# Edits to a nanobody against a K Homology domain-containing protein

The target, a K Homology domain-containing protein: MAGTIDMKLMRYINLLSKVSGVRTTKCFLYNNQIVFAVPKNLVSKAIGKGAENVRKLKSILGKRIKIVSIPSSNSREEISRFVESIVEPVEFNMLNINNGVLTISANRQSKAALIGRNRVREKELFEILKNSFNIREFKIV

The starting nanobody, numbered sequentially rather than by an antibody scheme: EVQLVESGGGLVQAGESLRLSCAASGSTYSINTMGWYRQPPGKQREGVAAISSDGWIWYAESVKGRFAISKANAKNTVYLQMNSLRPEDTAVYYCKVRTATDTYWGQGTQVTVSS

Predicted structure:
């Protein structure tokens, strides 16, 4: 029996497949965006020429749409690129992982944006990192 | 690979307007975000405006209401209309493009606003 959020995510995944022909099981919400993580070689297909697929999805769903690449490894570099893709246009200085603790450093304005009102964005990002990379603790410094 | 060509900078008086453009070429199908950053004299580079592939737009607080970002999808070109320019807008302006995997920067174009 699926909950309401599970039904919404499955609807999003099915619409991506219908619109673009790209199938993925990796879909999450971040900063009022629907984020689809797809294999690197399918990113262009998911976006479409002139972003036609992404624009169509936005029109149907009424929410911002972002396509990111599934990391090819769990290296620090690949995880950093993945996080950069999710949080843009907000920037951070460094990302480090040490013993399951992921730390992002950022200036004061960026830190506030990464945390978000009532720490909502921080919580969303931590859930993505925990589920994707088995991160047990997340810090923004 | 993505190559970026910026244009439109120059010297103007306070209160005047300029329009910057940045044309992207190469492997452009995977572009997620195009935008503008600036580096004022003696200061760190800062974000100005960005536009995503789904049409979402972001502005830095210091430029809201004065600057407008837009995109010509068929040309993979992003524009920054800069109105009501002030001396503090003086900076090297950089085009930035993010794909799903990589970031590309233009060489920069100088904007100078005199009083």
């Amino acid at each position: 029996m699926a909950g309401t959020i599970d039904m919404k995510l499955m609807r999003y995944i099915n619409l991506l497949s219908k619109v673009s022909g790209v199938r993925t099981t990796k879909c999450f919400l971040y900063n009022n965006q629907i984020v689809f993580a797809v294999p690197k070689n399918l990113v262009s297909k998911a976006i479409g020429k002139g972003a036609e697929n992404v624009r169509k999805l936005k029109s149907i769903l009424g929410k911002r749409i972002k396509i990111v690449s599934i990391p090819s490894s769990n290296s620090r570099e690949e995880i950093s690129r993945f996080v950069e893709s999710i949080v843009e246009p907000v920037e951070f200085n460094m990302l480090n992982i040490n013993n399951g603790v992921l730390t992002i450093s950022a200036n004061r304005q960026s830190k506030a944006a990464l945390i978000g009102r009532n720490r909502v964005r921080e919580k969303e990002l931590f859930e993505i990192l925990k589920n994707s990379f088995n991160i047990r603790e997340f810090k923004i410094v | 690979e993505v190559q970026l060509v910026e244009s439109g900078g120059g010297l103007v008086q306070a209160g005047e307007s300029l329009r910057l453009s940045c044309a992207a070429s190469g492997s452009t199908y995977s572009i997620n975000t195009m935008g503008w950053y600036r580096q004022p004299p003696g200061k760190q580079r800062e974000g100005v405006a960005a536009i995503s592939s789904d049409g979402w737009i972001w502005y830095a607080e210091s430029v809201k209401g004065r600057f407008a970002i837009s995109k010509a999808n068929a040309k993979n070109t992003v524009y920054l209309q800069m109105n009501s320019l002030r001396p503090e807008d003086t900076a090297v302006y950089y085009c930035k493009v993010r794909t799903a995997t990589d970031t590309y920067w233009g060489q920069g174009t100088q904007v100078t606003v005199s009083s």

All structures and binding outcomes here were computed, and none has been checked by experiment.

1. The first mutant was p.Thr33Ser/p.Asp54Pro/p.Thr101Asn. In the starting design, which served as the reference, Thr33 in CDR1 hydrogen-bonded to target Glu88, and Thr101 in CDR3 lay against target Lys40. Asp54 in CDR2 touched target Lys58 and Arg64, hydrogen-bonding to Lys58 through its own backbone and also to the backbone of target Ile65. The mutant was predicted to bind more weakly, and it could not be placed reliably on the target. Proline restricts the backbone and may have distorted CDR2, but any of the three edits could have been responsible.

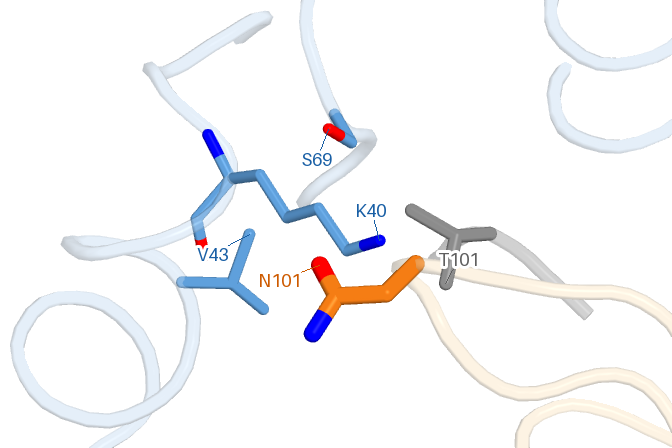
The p.Thr101Asn edit near target Lys40, Val43 and Ser69, with the old side chain in gray, the new one in orange and target residues in blue. Throughout, dashed lines are the polar contacts of just the one model drawn; the text goes by what most predictions agree on, which may be fewer bonds.

2. In p.Thr33His/p.Ser53Leu, the threonine bonded to target Glu88 was replaced along with a CDR2 serine that only grazed target Ala51, Val54 and Arg55. This pair underperformed in silico and gave no trustworthy binding mode. Both new side chains were larger, so crowding was a possible cause.

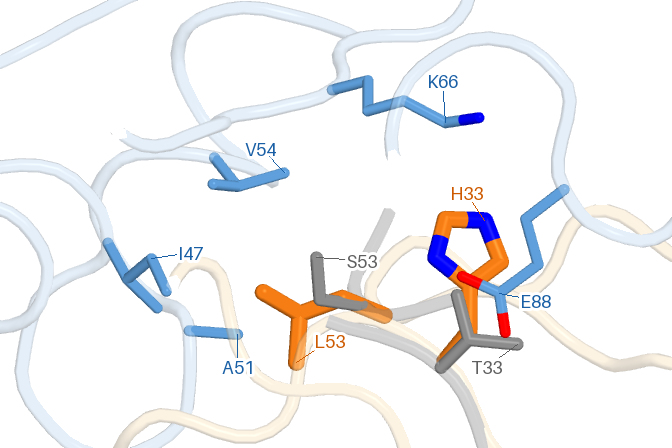
The p.Thr33His/p.Ser53Leu edits with target Ile47, Ala51, Val54, Lys66 and Glu88.

3. Next, p.Thr33Arg/p.Asp54Trp put large side chains at the positions facing target Glu88 and target Lys58, Arg64 and Ile65. The result was inferior by the score, with an uncertain pose. Arginine might in principle have paired with the glutamate, but complementary charge helps only when the side chain fits, and nothing showed that this one did.

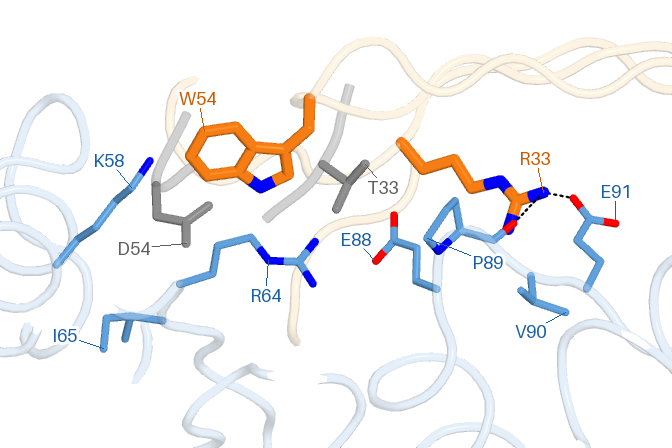
The p.Thr33Arg/p.Asp54Trp edits with target Lys58, Arg64, Ile65 and Glu88 to Glu91.

4. The single edit p.Ala50Val enlarged a CDR2 residue that made glancing contact with target Pro89. It was computed to be favorable, and the mutant became the reference. Val50 still only brushed the proline, while binder Tyr37 lost its hydrogen bond to target Glu91 and binder Asp54 lost contact with target Arg64. The contacts did not explain the gain.

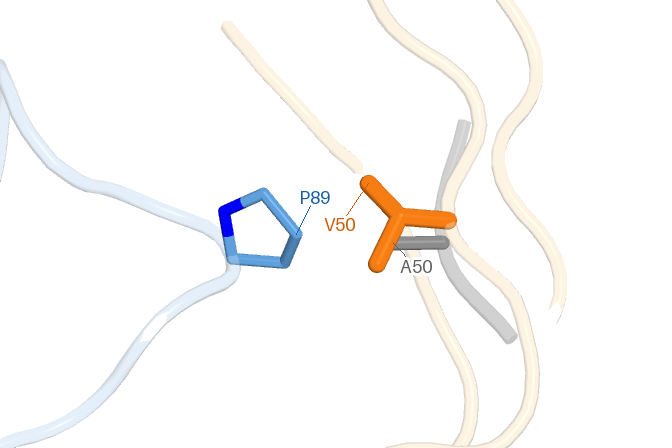
The p.Ala50Val edit beside target Pro89.

5. The mutant p.Asp54Phe/p.Arg98Asn altered two charged residues. Binder Asp54 now rested on target Val54, Lys58 and Ile65 with its hydrogen bonds intact, and Arg98 in CDR3 lay against target Glu84 and Glu88, forming a salt bridge with Glu84. The edits were expected to reduce affinity sharply, and no dependable complex emerged. Asparagine was too short and lacked the charge to stand in for arginine, and the phenylalanine side chain could not hydrogen-bond. Either loss could have mattered.

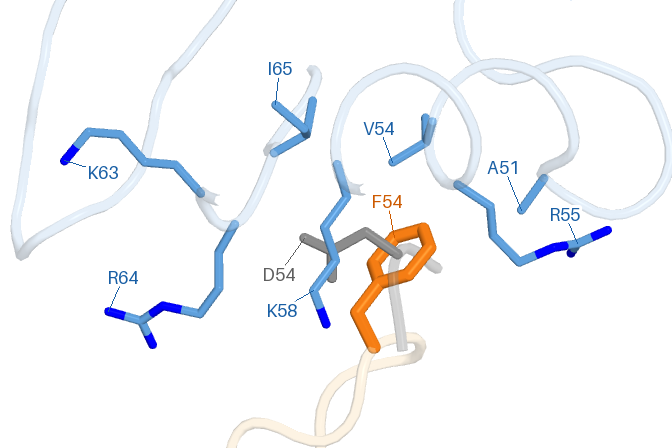
The p.Asp54Phe edit with target Val54, Arg55, Lys58, Arg64 and Ile65.

6. With p.Asp54Arg, the aspartate beside target Val54, Lys58 and Ile65 was changed on its own. The mutant was predicted to bind far more weakly, and its position on the target was unresolved. The edit reversed the charge near target Lys58, Arg55 and Arg64, so repulsion from this basic patch was a likely contributor.

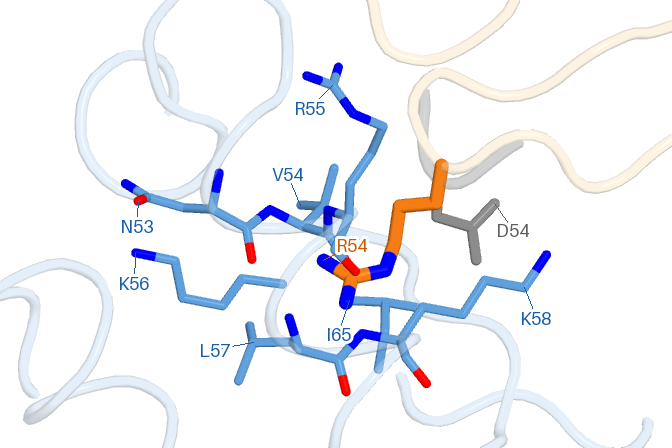
The p.Asp54Arg edit, overlaid on the reference pose, with target Val54, Arg55, Lys58 and Ile65.

7. All three CDRs were altered in p.Tyr29Gln/p.Ser53Phe/p.Lys96Ser. Binder Tyr29 had leaned on target Lys49, Ser53 had skimmed target Ala51, Val54 and Arg55, and Lys96 had formed a salt bridge with target Glu91. The combination was strongly unfavorable in the calculation and yielded no credible pose. Bulk at position 53 was again suspect, as was the removed charge pair, although neither was tested alone.

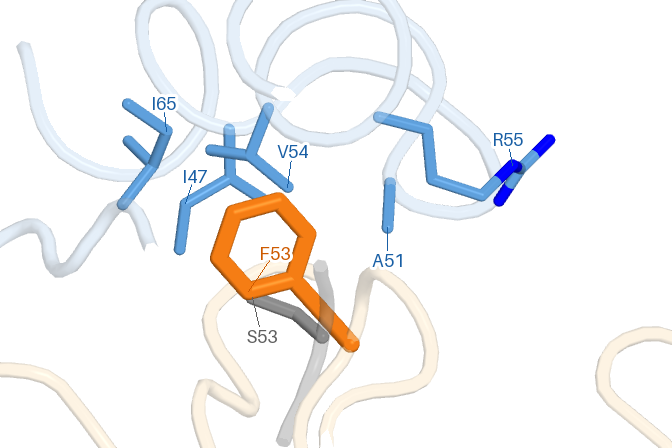
The p.Ser53Phe edit, overlaid on the reference pose, with target Ile47, Ala51, Val54, Arg55 and Ile65.

8. The mutant p.Tyr29Ser/p.Asp54Ser/p.Thr101Asn placed small polar residues where the binder had touched target Lys49, the Lys58 and Ile65 region, and Lys40, respectively. It underperformed the reference in silico, and its docking was ambiguous. The serines may have offered too little surface to replace the earlier contacts.

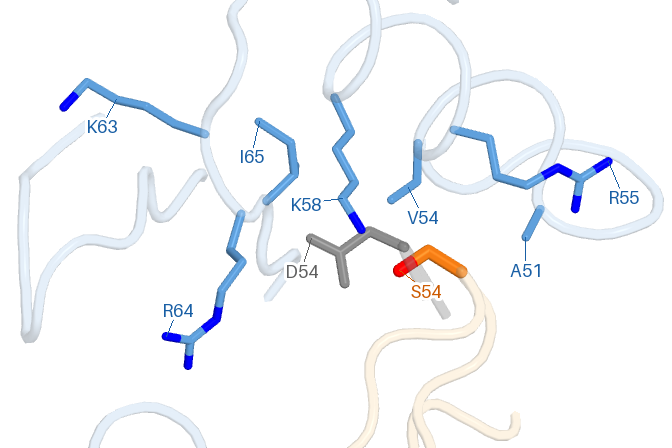
The p.Asp54Ser edit with target Val54, Arg55, Lys58, Arg64 and Ile65.

9. In p.Ser53Asp/p.Asp54Leu/p.Lys96Arg, the CDR2 acid moved from its site at target Lys58 and Ile65 to the lightly engaged position near target Arg55, and the lysine paired with target Glu91 became arginine. This mutant was much inferior by the score, with no well-defined complex. Net charge was unchanged, which suggested that shape or the placement of polar groups was at fault.

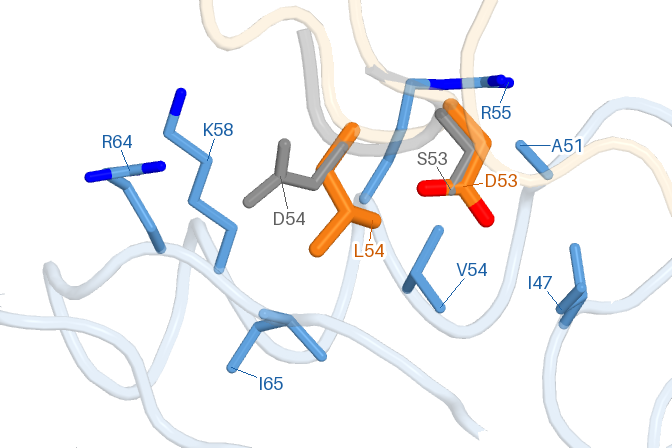
The p.Ser53Asp/p.Asp54Leu edits, overlaid on the reference pose, with target Ala51, Val54, Arg55, Lys58 and Ile65.

10. The pair p.Tyr29Gln/p.Thr101Arg replaced the residues resting on target Lys49 and Lys40. It was expected to enhance affinity and was carried forward with Val50 as the new reference. Gln29 kept the Lys49 contact and added target Ser44. Arg101 packed against target Lys40 and Arg81 and reached a salt bridge with target Glu78, while the backbone of binder Ala100 gained a hydrogen bond to target Ser85. These additions apparently outweighed having like charges close together, though the credit could not be divided between the edits. Gln29 had also been in mutant 7, pointing to its companions as the problem there.

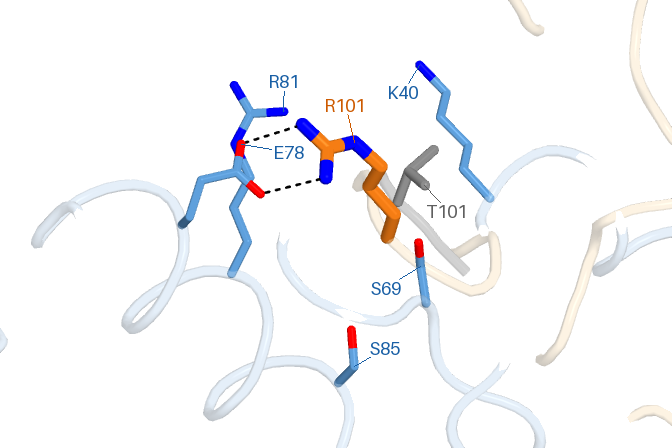
The p.Thr101Arg edit with target Lys40, Ser69, Glu78, Arg81 and Ser85.

11. Then came p.Asp54Ile/p.Gly55Asp/p.Arg98Asn. Binder Asp54 was still bonded to target Lys58 and Ile65, and Gly55 just reached Lys58. Arg98 now formed salt bridges with target Glu84 and Glu88 and hydrogen bonds with target Ser85 and the Arg81 backbone. Predicted binding was far weaker, and the model settled on no clear arrangement. Loss of the arginine's network was a plausible cause, as was strain from replacing a loop glycine.

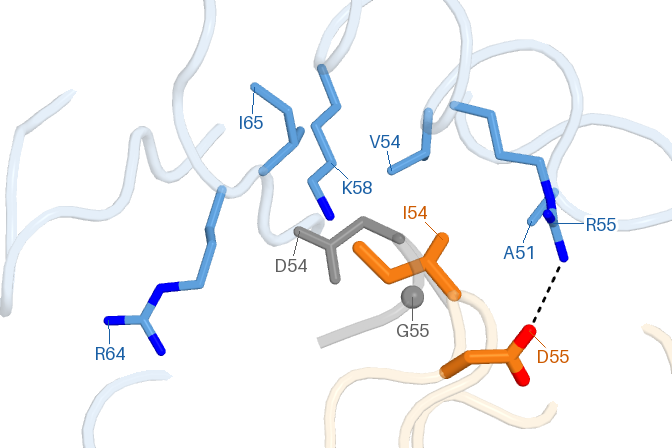
The p.Asp54Ile/p.Gly55Asp edits with target Val54, Arg55, Lys58, Arg64 and Ile65.

12. The mutant p.Asp54Asn/p.Arg98Tyr neutralized both the aspartate at target Lys58 and Ile65 and the arginine at target Glu84, Ser85 and Glu88. It underperformed badly in silico, again without a reliable pose. Asparagine preserved the aspartate's shape, whereas tyrosine could not reproduce the arginine's salt bridges. That made position 98 a natural suspect, but it had never been changed without position 54.

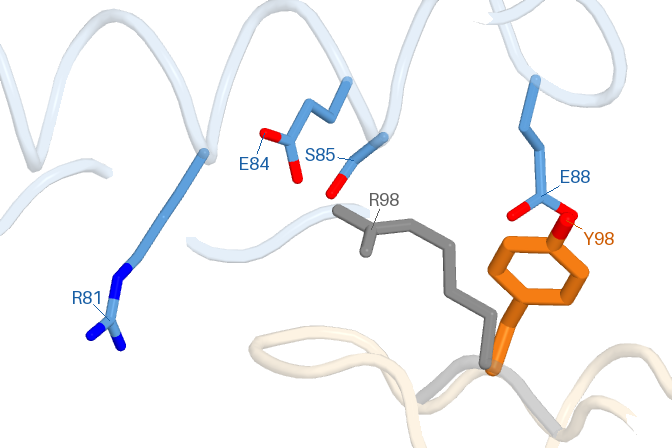
The p.Arg98Tyr edit, overlaid on the reference pose, with target Arg81, Glu84, Ser85 and Glu88.

13. In p.Asp54Leu/p.Trp56Tyr/p.Arg101Gln, the aspartate facing target Lys58 and Ile65 was edited together with CDR2 Trp56, which lay on target Arg64 and Pro89, and Arg101, which paired with target Glu78. The set was computed to be highly unfavorable, and its binding mode remained undetermined. Glutamine would have eased repulsion from target Lys40 and Arg81, but any such benefit was probably outweighed by the loss of polar contacts at positions 54 and 101.

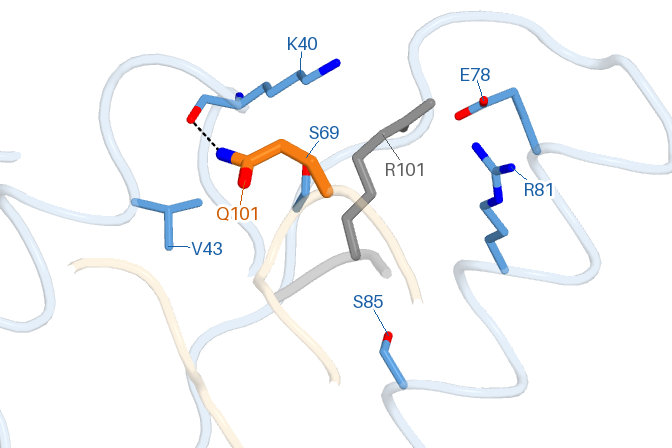
The p.Arg101Gln edit with target Lys40, Val43, Glu78, Arg81 and Ser85.

14. The mutant p.Thr33Ala/p.Asp54Tyr/p.Trp56Asp changed the threonine bonded to target Glu88, the aspartate at target Val54, Lys58 and Ile65, and the tryptophan on target Arg64 and Pro89. It was predicted to bind far more tightly and became the reference. The pose shifted. Tyr54 packed against target Lys58, Arg64 and Ile65 and hydrogen-bonded to the Ile65 backbone. Asp56 formed a salt bridge with Arg64 while still touching Pro89, and Ala33 touched Glu88 without a hydrogen bond.

Elsewhere, binder Gln29 and Ser30 met target Gly50 and Ile47, and binder Tyr37 regained its bond to target Glu91. Binder Lys96 lost its salt bridge, and Arg98 its hydrogen bonds to target Arg81 and Ser85. In effect, the acid and the aromatic ring had traded places in CDR2. This may explain why tyrosine was accepted where phenylalanine and tryptophan, each paired with Trp56, had not been, although no edit of the three was isolated.

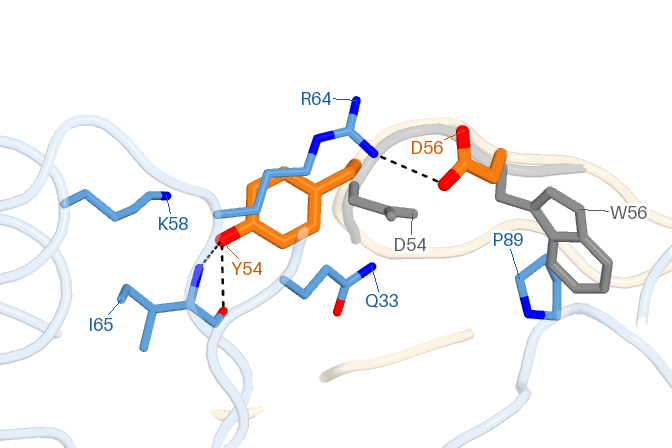
The p.Asp54Tyr/p.Trp56Asp edits, with the earlier binder overlaid on the mutant's pose, and target Lys58, Arg64, Ile65 and Pro89.

15. The edit p.Ala100Gly removed a methyl group from CDR3. Ala100 had packed against target Val43 and Ile67, with its backbone hydrogen-bonded to Ser69 on the target's strand. The change was expected to reduce affinity greatly, so the reference stood. Gly100 only skimmed target Val43 and Ile67 to Ser69, and the hydrogen bonds were gone. Binder Tyr54 also lost its packing on target Ile65, and framework Lys64 its bond to target Gln109. The methyl probably filled a small hydrophobic niche and steadied a loop that glycine left too flexible.

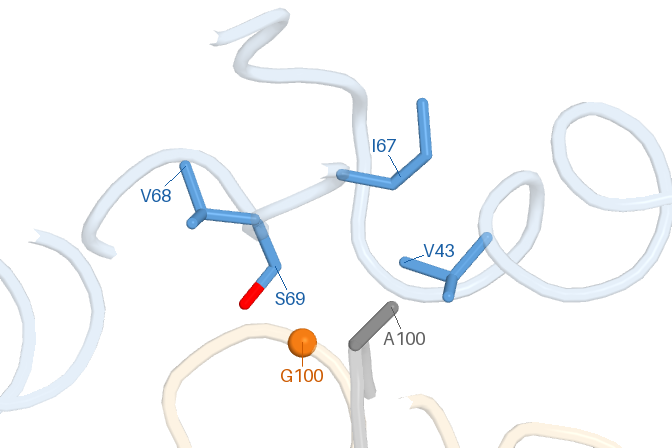
The p.Ala100Gly edit with target Val43, Ile67, Val68 and Ser69.

The best design was mutant 14, carrying p.Tyr29Gln/p.Thr33Ala/p.Ala50Val/p.Asp54Tyr/p.Trp56Asp/p.Thr101Arg. It was predicted to bind far more tightly than the starting nanobody, through a confidently modelled interface.

Its sequence: EVQLVESGGGLVQAGESLRLSCAASGSTQSINAMGWYRQPPGKQREGVAVISSYGDIWYAESVKGRFAISKANAKNTVYLQMNSLRPEDTAVYYCKVRTARDTYWGQGTQVTVSS

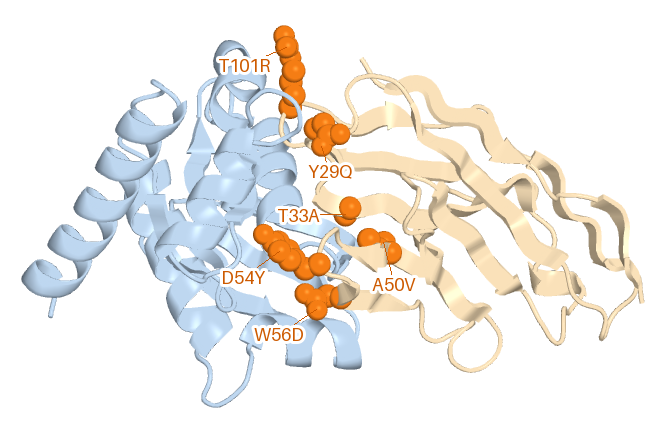
The whole final complex, with the target in pale blue, the binder in pale orange and side chains that differ from the start as orange spheres.

The predictions favored a binder that hydrogen-bonded along the target's Ile65 to Ser69 strand, using Tyr54 at Ile65, Asn32 at Ile67 and the backbone of Ala100 at Ser69. Alanine's small hydrophobic side chain at position 100 had the most direct support. Complementary charges flanked the strand, with binder Asp56 at target Arg64, Arg98 at target Glu84 and Glu88, and Asp102 at target Lys40, where the long binder Arg101 also packed. The target's Pro89 to Glu91 loop was covered by the binder's hydrophobic Val50 and aromatic Trp58, with framework Tyr37 bonded to Glu91.

The clearest things to avoid were glycine at binder position 100 and arginine at position 54. On weaker evidence from combined edits, the predictions also disfavored bulk at positions 33 and 53 and loss of the positive charge at 98. Replacing Asp54 was favorable only as tyrosine, accompanied by Asp56 and Ala33, so those three are best treated as a set.